Designing an antibody against the XerD core-binding domain

Target, the core-binding domain of tyrosine recombinase XerD from Chlamydia pneumoniae: QFHTTILEQFSLFLSVDRGLCQQSIAAYRQDISSFLTISAISSPQDISQNSVYIFAEELYRRKEAETTLARRLIALKVFFLFLK

Starting antibody Fv, with heavy (HC) and light (LC) chains each numbered sequentially: VH: EVQLVESGGGLVQPGGSLRLSCAASGFNYYFPEENWVRQAPGKGLEWVGEILSSTLGDTTHYAESVKGRFTISRDDSKNSLYLQMNSLKTEDTAVYYCARRGFYFDLDLDPEAGIDPWGQGTTVTVSS VL: DIVMTQTPLSLSVTPGQPASISCKSSQSLLRDDGTNNLNWVLQKPGQSPQRLIYEASNRDSGVPDRFSGSGSGTDFTLKISRVEAEDVGVYYCMQNLELWTFGQGTKLEIK

Predicted complex (target, then binder):
Amino acid sequence: QFHTTILEQFSLFLSVDRGLCQQSIAAYRQDISSFLTISAISSPQDISQNSVYIFAEELYRRKEAETTLARRLIALKVFFLFLK
Amino acid sequence: EVQLVESGGGLVQPGGSLRLSCAASGFNYYFPEENWVRQAPGKGLEWVGEILSSTLGDTTHYAESVKGRFTISRDDSKNSLYLQMNSLKTEDTAVYYCARRGFYFDLDLDPEAGIDPWGQGTTVTVSS
Amino acid sequence: DIVMTQTPLSLSVTPGQPASISCKSSQSLLRDDGTNNLNWVLQKPGQSPQRLIYEASNRDSGVPDRFSGSGSGTDFTLKISRVEAEDVGVYYCMQNLELWTFGQGTKLEIK
């Protein structure tokens, strides 16, 4: 399953390369899991600037706090660095 | 850095029409909510209406004072927002601002959320 | 429609002294996640409006820390701990829970 595999790889990246604690890793993992679901990501080719806009727009539609949106956009940037 | 620039204001007689434009500069800015706000001389700010992004259905809402006379539209290819004003009345005399809310995301730069730029305004005068 | 009521409508303040502006909404602006859909906007003389505070208490980027917002639900306050000459202008509270509604504005002047 793409989501499970990529989230496990990302979690390892956060642990090994970034030295993050388990609580931080869980938070990032939750943010990226939400992104993959909301933007309907099923393969690496689905990830694009547009998929970020779909994700952020849905959070905006849900009236999420601007501070929450900011945090999740930061998590996306970390995830995209991992994908490179 | 995003900048909004309004244009199309001017002097018009009651019953006339004007079309205002708001152009955004900058790339990788996305504004799910785009608004028009006006300010009559010596008065406070008054919300005029909104248009939501295409993925939210291009839905529009209007203040009761302008409903049926004003129409908001958008041209995403020109990154532009429009306000068509028909059947203008003297009470429509105001500075008109576009105001947007959104975010910035670029793969190579730090993201920003909670961006709410305002333009510099364009003046509409409705007078005989 | 949500009605926003500001008090006072005018303030004249000696430089260095505090200022306080009240904003009341006709309906609660509090969401289930604990945030409030309440903003403070400043319009300086001859300028476009600019947001100072969002979600009742968060300062926008570049806003001095002498500005603080507080309150929840229907009652909100903007405070300026030490007023400076550059703070002159009209302050509006604005709700964005259901469309947008502005308060009447509070004109701040230097005495």

All structures here are computed, so every effect on binding is a prediction, not a measurement.

1. What happens on swapping HC glutamate 33 to isoleucine and LC tyrosine 54 to lysine? Prediction: The pair is predicted to boost binding and is carried forward as the new parent sequence. HC Glu33 has no steady target contact, whereas Ile33 rests against target Tyr60. In the framework, LC Lys54 replaces packing against target Glu66 with a salt bridge to it. Either the hydrophobic contact or the charge pairing could explain the gain, which comes despite a lost salt bridge from HC Asp108 to target Lys84.

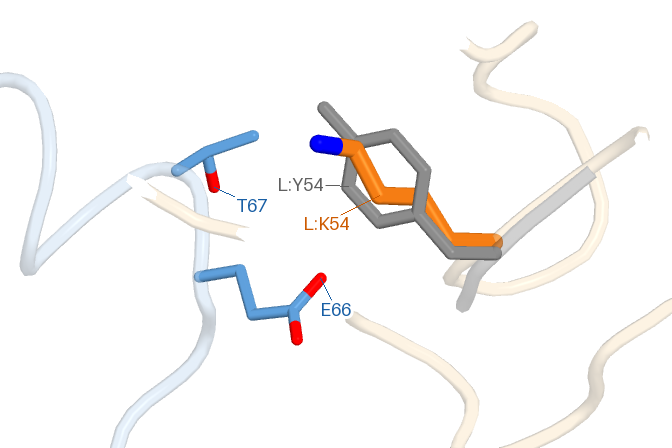
LC tyrosine 54 to lysine near target Glu66 and Thr67, with the old side chain gray, the new one orange and target residues blue. Each close-up shows one of several predicted models, with close polar atoms joined by dashes; the text follows the consensus of the predictions, so the two can differ.

2. How does HC phenylalanine 105 to isoleucine fare? Prediction: Predicted affinity falls sharply, and the parent sequence stays. In CDR-H3, Phe105 lies against target Val52, Leu73, Leu76 and Lys77 and makes a backbone hydrogen bond to target Gln49. The variant cannot be placed reliably, so its contacts are unknown, but a smaller, branched side chain may cover this broad patch poorly.

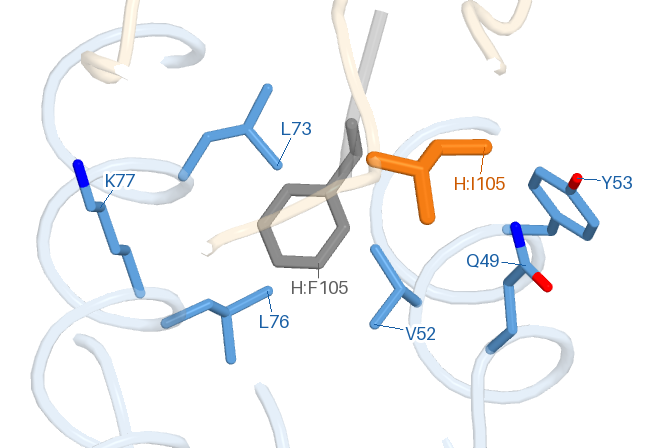
HC phenylalanine 105 to isoleucine, with target Gln49, Val52, Leu73, Leu76 and Lys77.

3. What about HC tyrosine 30 to phenylalanine with HC glycine 114 to tyrosine? Prediction: This variant is expected to be a weaker binder and is set aside. HC Phe30 in CDR-H1 still meets target Tyr53 and Glu57 but, lacking the hydroxyl, loses the hydrogen bond to Glu57. Where glycine makes only glancing contact, HC Tyr114 presses against target Glu66, Thr67 and Ala70 and hydrogen bonds to the backbone of the first two. The lost bond, the added bulk or both may be responsible.

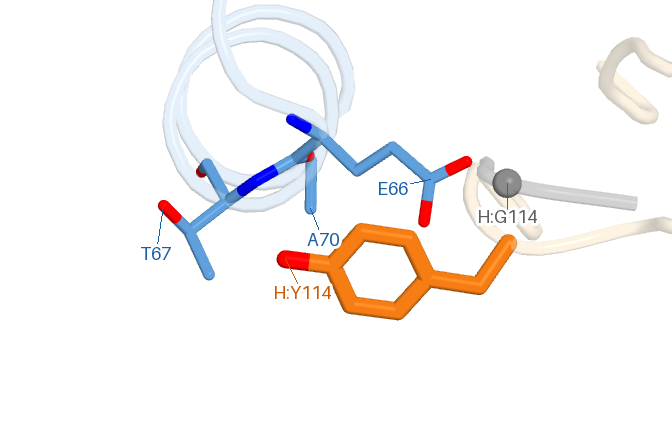
HC glycine 114 to tyrosine, beside target Glu66, Thr67 and Ala70.

4. What does HC leucine 107 to aspartate do? Prediction: It is predicted to weaken binding greatly and is dropped. Leu107 in CDR-H3 leans on target Phe80, while the aspartate variant has no dependable modelled position. Putting a charge against that nonpolar ring is probably costly.

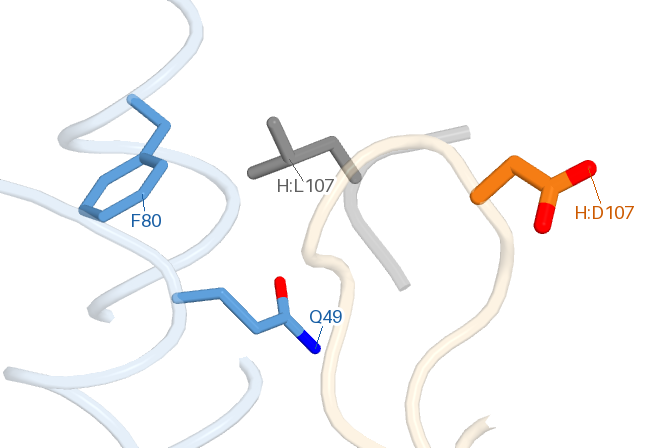
HC leucine 107 to aspartate, laid onto the parent's pose near target Gln49 and Phe80.

5. Does HC proline 111 to phenylalanine change binding? Prediction: Predicted affinity falls, so proline stays. The new ring in CDR-H3 keeps proline's contacts with target Leu73 and Ile74 and adds Lys77, while HC Leu107 gains contacts with target Ser48 and Gln49. However, HC Phe105 loses target Leu73, suggesting that the added bulk disturbs neighbouring packing.

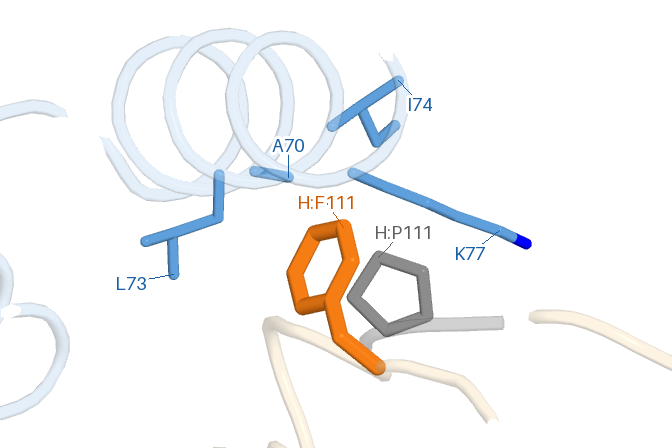
HC proline 111 to phenylalanine, with target Ala70, Leu73, Ile74 and Lys77.

6. What follows from HC phenylalanine 105 to leucine? Prediction: A much weaker binder is expected, and the parent sequence stands. Leucine keeps the backbone bond to target Gln49 and touches target Val52 and Tyr53, but gives up Leu73, Leu76 and Lys77. HC Pro111 picks up target Lys77, evidently without compensating. Hydrophobicity alone seems unable to replace the ring's reach.

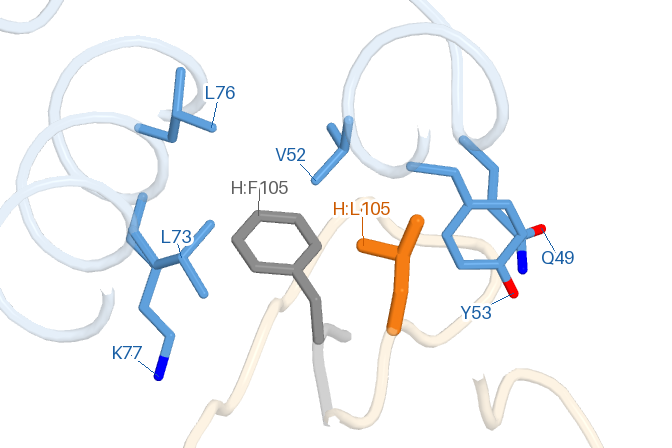
HC phenylalanine 105 to leucine, with target Val52, Tyr53, Leu73, Leu76 and Lys77.

7. How do HC proline 111 to phenylalanine and HC alanine 113 to isoleucine work together? Prediction: They are predicted to diminish binding, and neither is kept. HC Phe111 again adds target Lys77, and HC Ile113 meets target Leu69 and Ala70 as alanine does. Meanwhile HC Phe103 loses target Leu73 and HC Phe105 loses target Leu76. Crowding within CDR-H3 is plausible, though this round cannot apportion it.

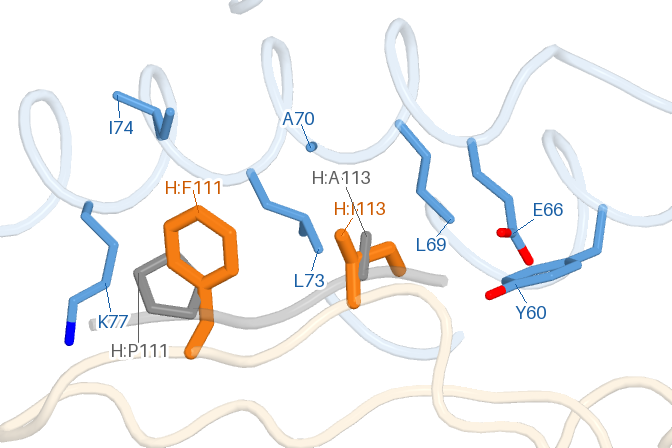
HC proline 111 to phenylalanine and alanine 113 to isoleucine, near target Leu69, Ala70, Leu73, Ile74 and Lys77.

8. What comes of HC threonine 55 to lysine plus HC leucine 56 to tyrosine? Prediction: Predicted affinity is about unchanged, and the parent sequence is retained. HC Lys55 trades threonine's hydrogen bond and packing with target Glu57 for contact with target Ile54. HC Tyr56 loses leucine's contacts with target Glu57 and Arg61 and finds no steady replacement. These CDR-H2 contacts may contribute little, or the changes may offset each other.

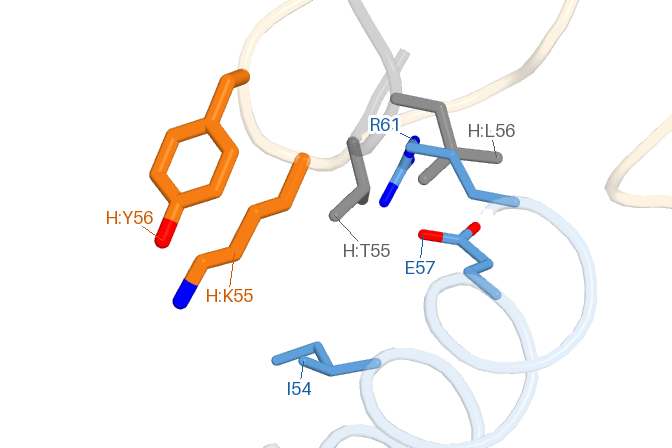
HC threonine 55 to lysine and leucine 56 to tyrosine, with target Ile54, Glu57 and Arg61.

9. What is the effect of LC asparagine 58 to serine? Prediction: Binding is predicted to hold roughly level, and the swap is not adopted. Either residue at this CDR-L2 position only grazes target Thr67, so little seems to be at stake.

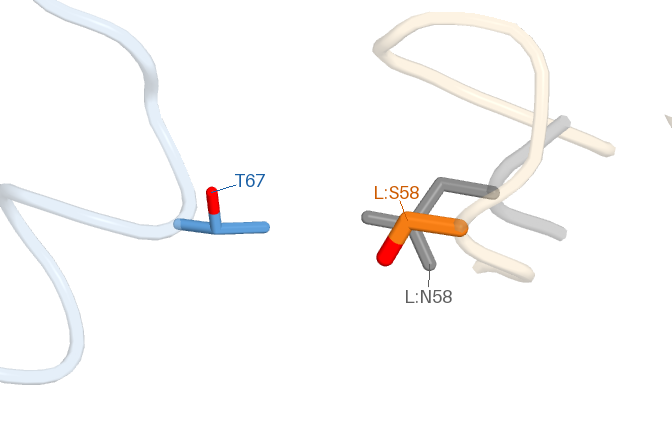
LC asparagine 58 to serine, beside target Thr67.

10. How does HC alanine 113 to valine fare? Prediction: The swap is predicted to weaken binding and is discarded. Valine retains target Leu69 and Ala70 and adds Glu66, so the contacts alone do not explain the decline. Together with round 7, it hints that branched side chains fit poorly here.

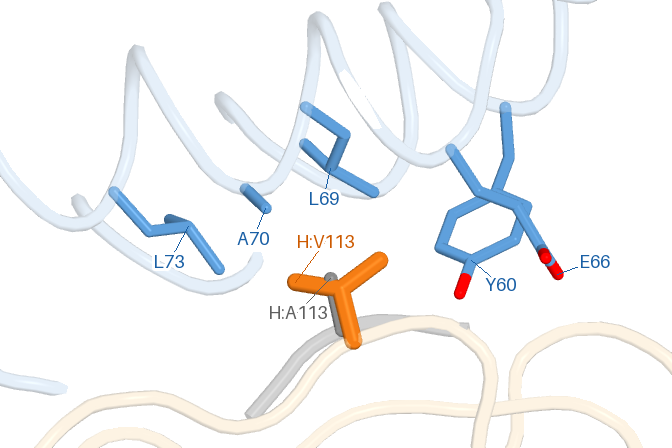
HC alanine 113 to valine, near target Glu66, Leu69 and Ala70.

11. What about HC glycine 114 to glutamate? Prediction: Predicted affinity falls, and glycine remains. Glycine just brushes target Tyr60 and Glu66, whereas glutamate lies against Glu66 and Ala70, and HC Asp110 loses its salt bridge to target Lys77. Like charges may repel, but the decline with neutral tyrosine in round 3 also fits a need for glycine's small size or flexibility.

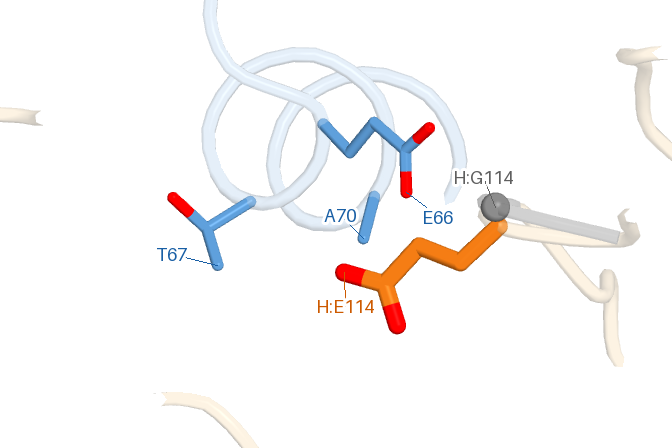
HC glycine 114 to glutamate, with target Glu66, Thr67 and Ala70.

12. What does HC phenylalanine 105 to valine do? Prediction: It is expected to give a weaker binder and is not kept. Valine holds only target Val52 and the backbone bond to Gln49. HC Leu107 gains target Gln49, but HC Phe103 loses target Leu73 and HC Leu109 loses its backbone bond to target Lys77. The ring again appears important, although the contacts do not explain why valine costs less than leucine or isoleucine.

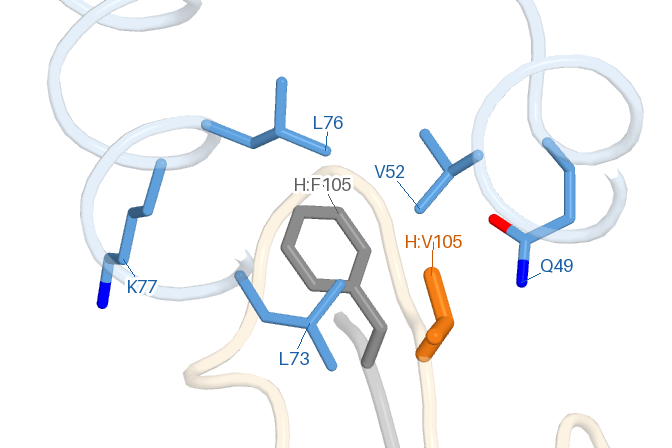
HC phenylalanine 105 to valine, with target Gln49, Val52, Leu73, Leu76 and Lys77.

13. What happens with HC phenylalanine 103 to asparagine? Prediction: Predicted affinity falls steeply, leaving the parent sequence in place. Phe103 in CDR-H3 sits against target Tyr53, Ala56, Tyr60 and Leu73. No trustworthy arrangement emerges for the variant, perhaps because a polar amide suits this hydrophobic surface poorly.

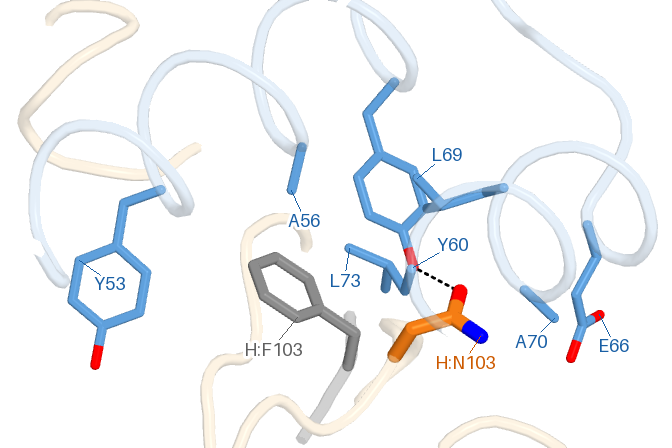
HC phenylalanine 103 to asparagine, among target Tyr53, Ala56, Tyr60 and Leu73.

14. What happens with HC phenylalanine 103 to isoleucine? Prediction: The swap is predicted to strengthen binding greatly and enters the parent sequence. Isoleucine keeps target Tyr53, Ala56 and Leu73 and exchanges Tyr60 for Leu69. Elsewhere, HC Thr55 gains target Ile54 and now bonds to Glu57 through its backbone, LC Arg31 gains packing against target Lys63, and HC Leu56 loses target Arg61. A compact hydrophobic side chain may let the whole interface settle better.

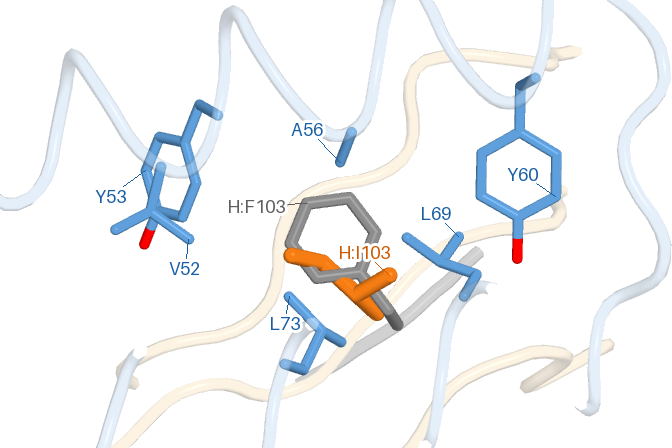
HC phenylalanine 103 to isoleucine, among target Tyr53, Ala56, Tyr60, Leu69 and Leu73.

15. How do HC tyrosine 29 to glycine and HC threonine 55 to valine fare? Prediction: The pair is predicted to diminish binding severely and is dropped. In the parent sequence, HC Tyr29 hardly reaches target Tyr53, while HC Thr55 contacts target Ile54 and Glu57. The variant's placement is too uncertain for contacts to explain the result. Glycine might loosen CDR-H1, or valine might unsettle CDR-H2.

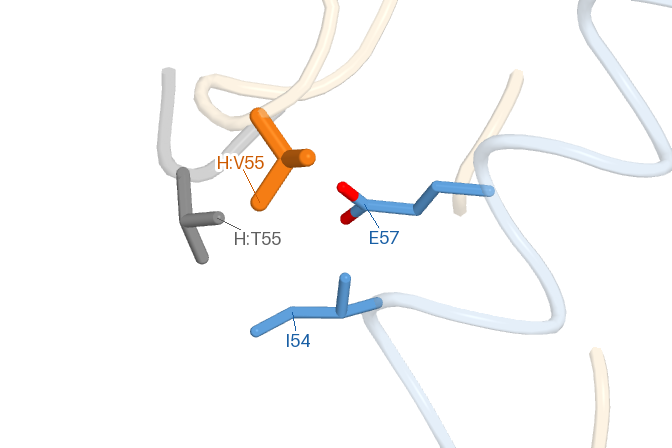
HC threonine 55 to valine, near target Ile54 and Glu57.

The best design comes from round 14, carries HC Ile33, HC Ile103 and LC Lys54, and is expected to be a far stronger binder than the start: VH: EVQLVESGGGLVQPGGSLRLSCAASGFNYYFPIENWVRQAPGKGLEWVGEILSSTLGDTTHYAESVKGRFTISRDDSKNSLYLQMNSLKTEDTAVYYCARRGIYFDLDLDPEAGIDPWGQGTTVTVSS VL: DIVMTQTPLSLSVTPGQPASISCKSSQSLLRDDGTNNLNWVLQKPGQSPQRLIKEASNRDSGVPDRFSGSGSGTDFTLKISRVEAEDVGVYYCMQNLELWTFGQGTKLEIK

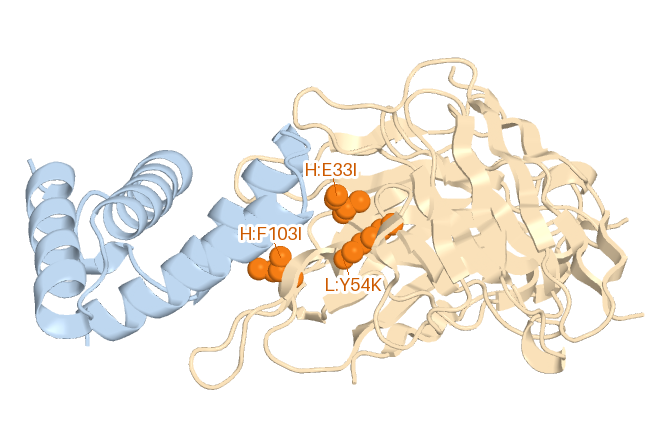
The final complex, with the target pale blue, the binder pale orange and side chains that differ from the start as orange spheres.

What does this target want from a binder? The predictions favor a hydrophobic CDR-H3 fitted closely to the target's helices. That means isoleucine at HC 103 against target Tyr53, Ala56, Leu69 and Leu73, phenylalanine at HC 105 spanning target Val52, Leu73, Leu76 and Phe80, and leucine at HC 107 on target Phe80.

Around this core, the modelled interface pairs HC Tyr30 with target Glu57, HC Arg101 with target Glu66, and HC Asp110 with target Lys77. HC Ile33 and LC Lys54 are supported only as a pair, and of their contacts only Ile33 on target Tyr60 persists in the final model. HC 56 and LC 58 appear more tolerant.

The predictions argue against asparagine at HC 103, aspartate at HC 107, aliphatic replacements at HC 105, and larger residues in place of HC Pro111, Ala113 or Gly114, where extra contacts come with weaker predicted binding.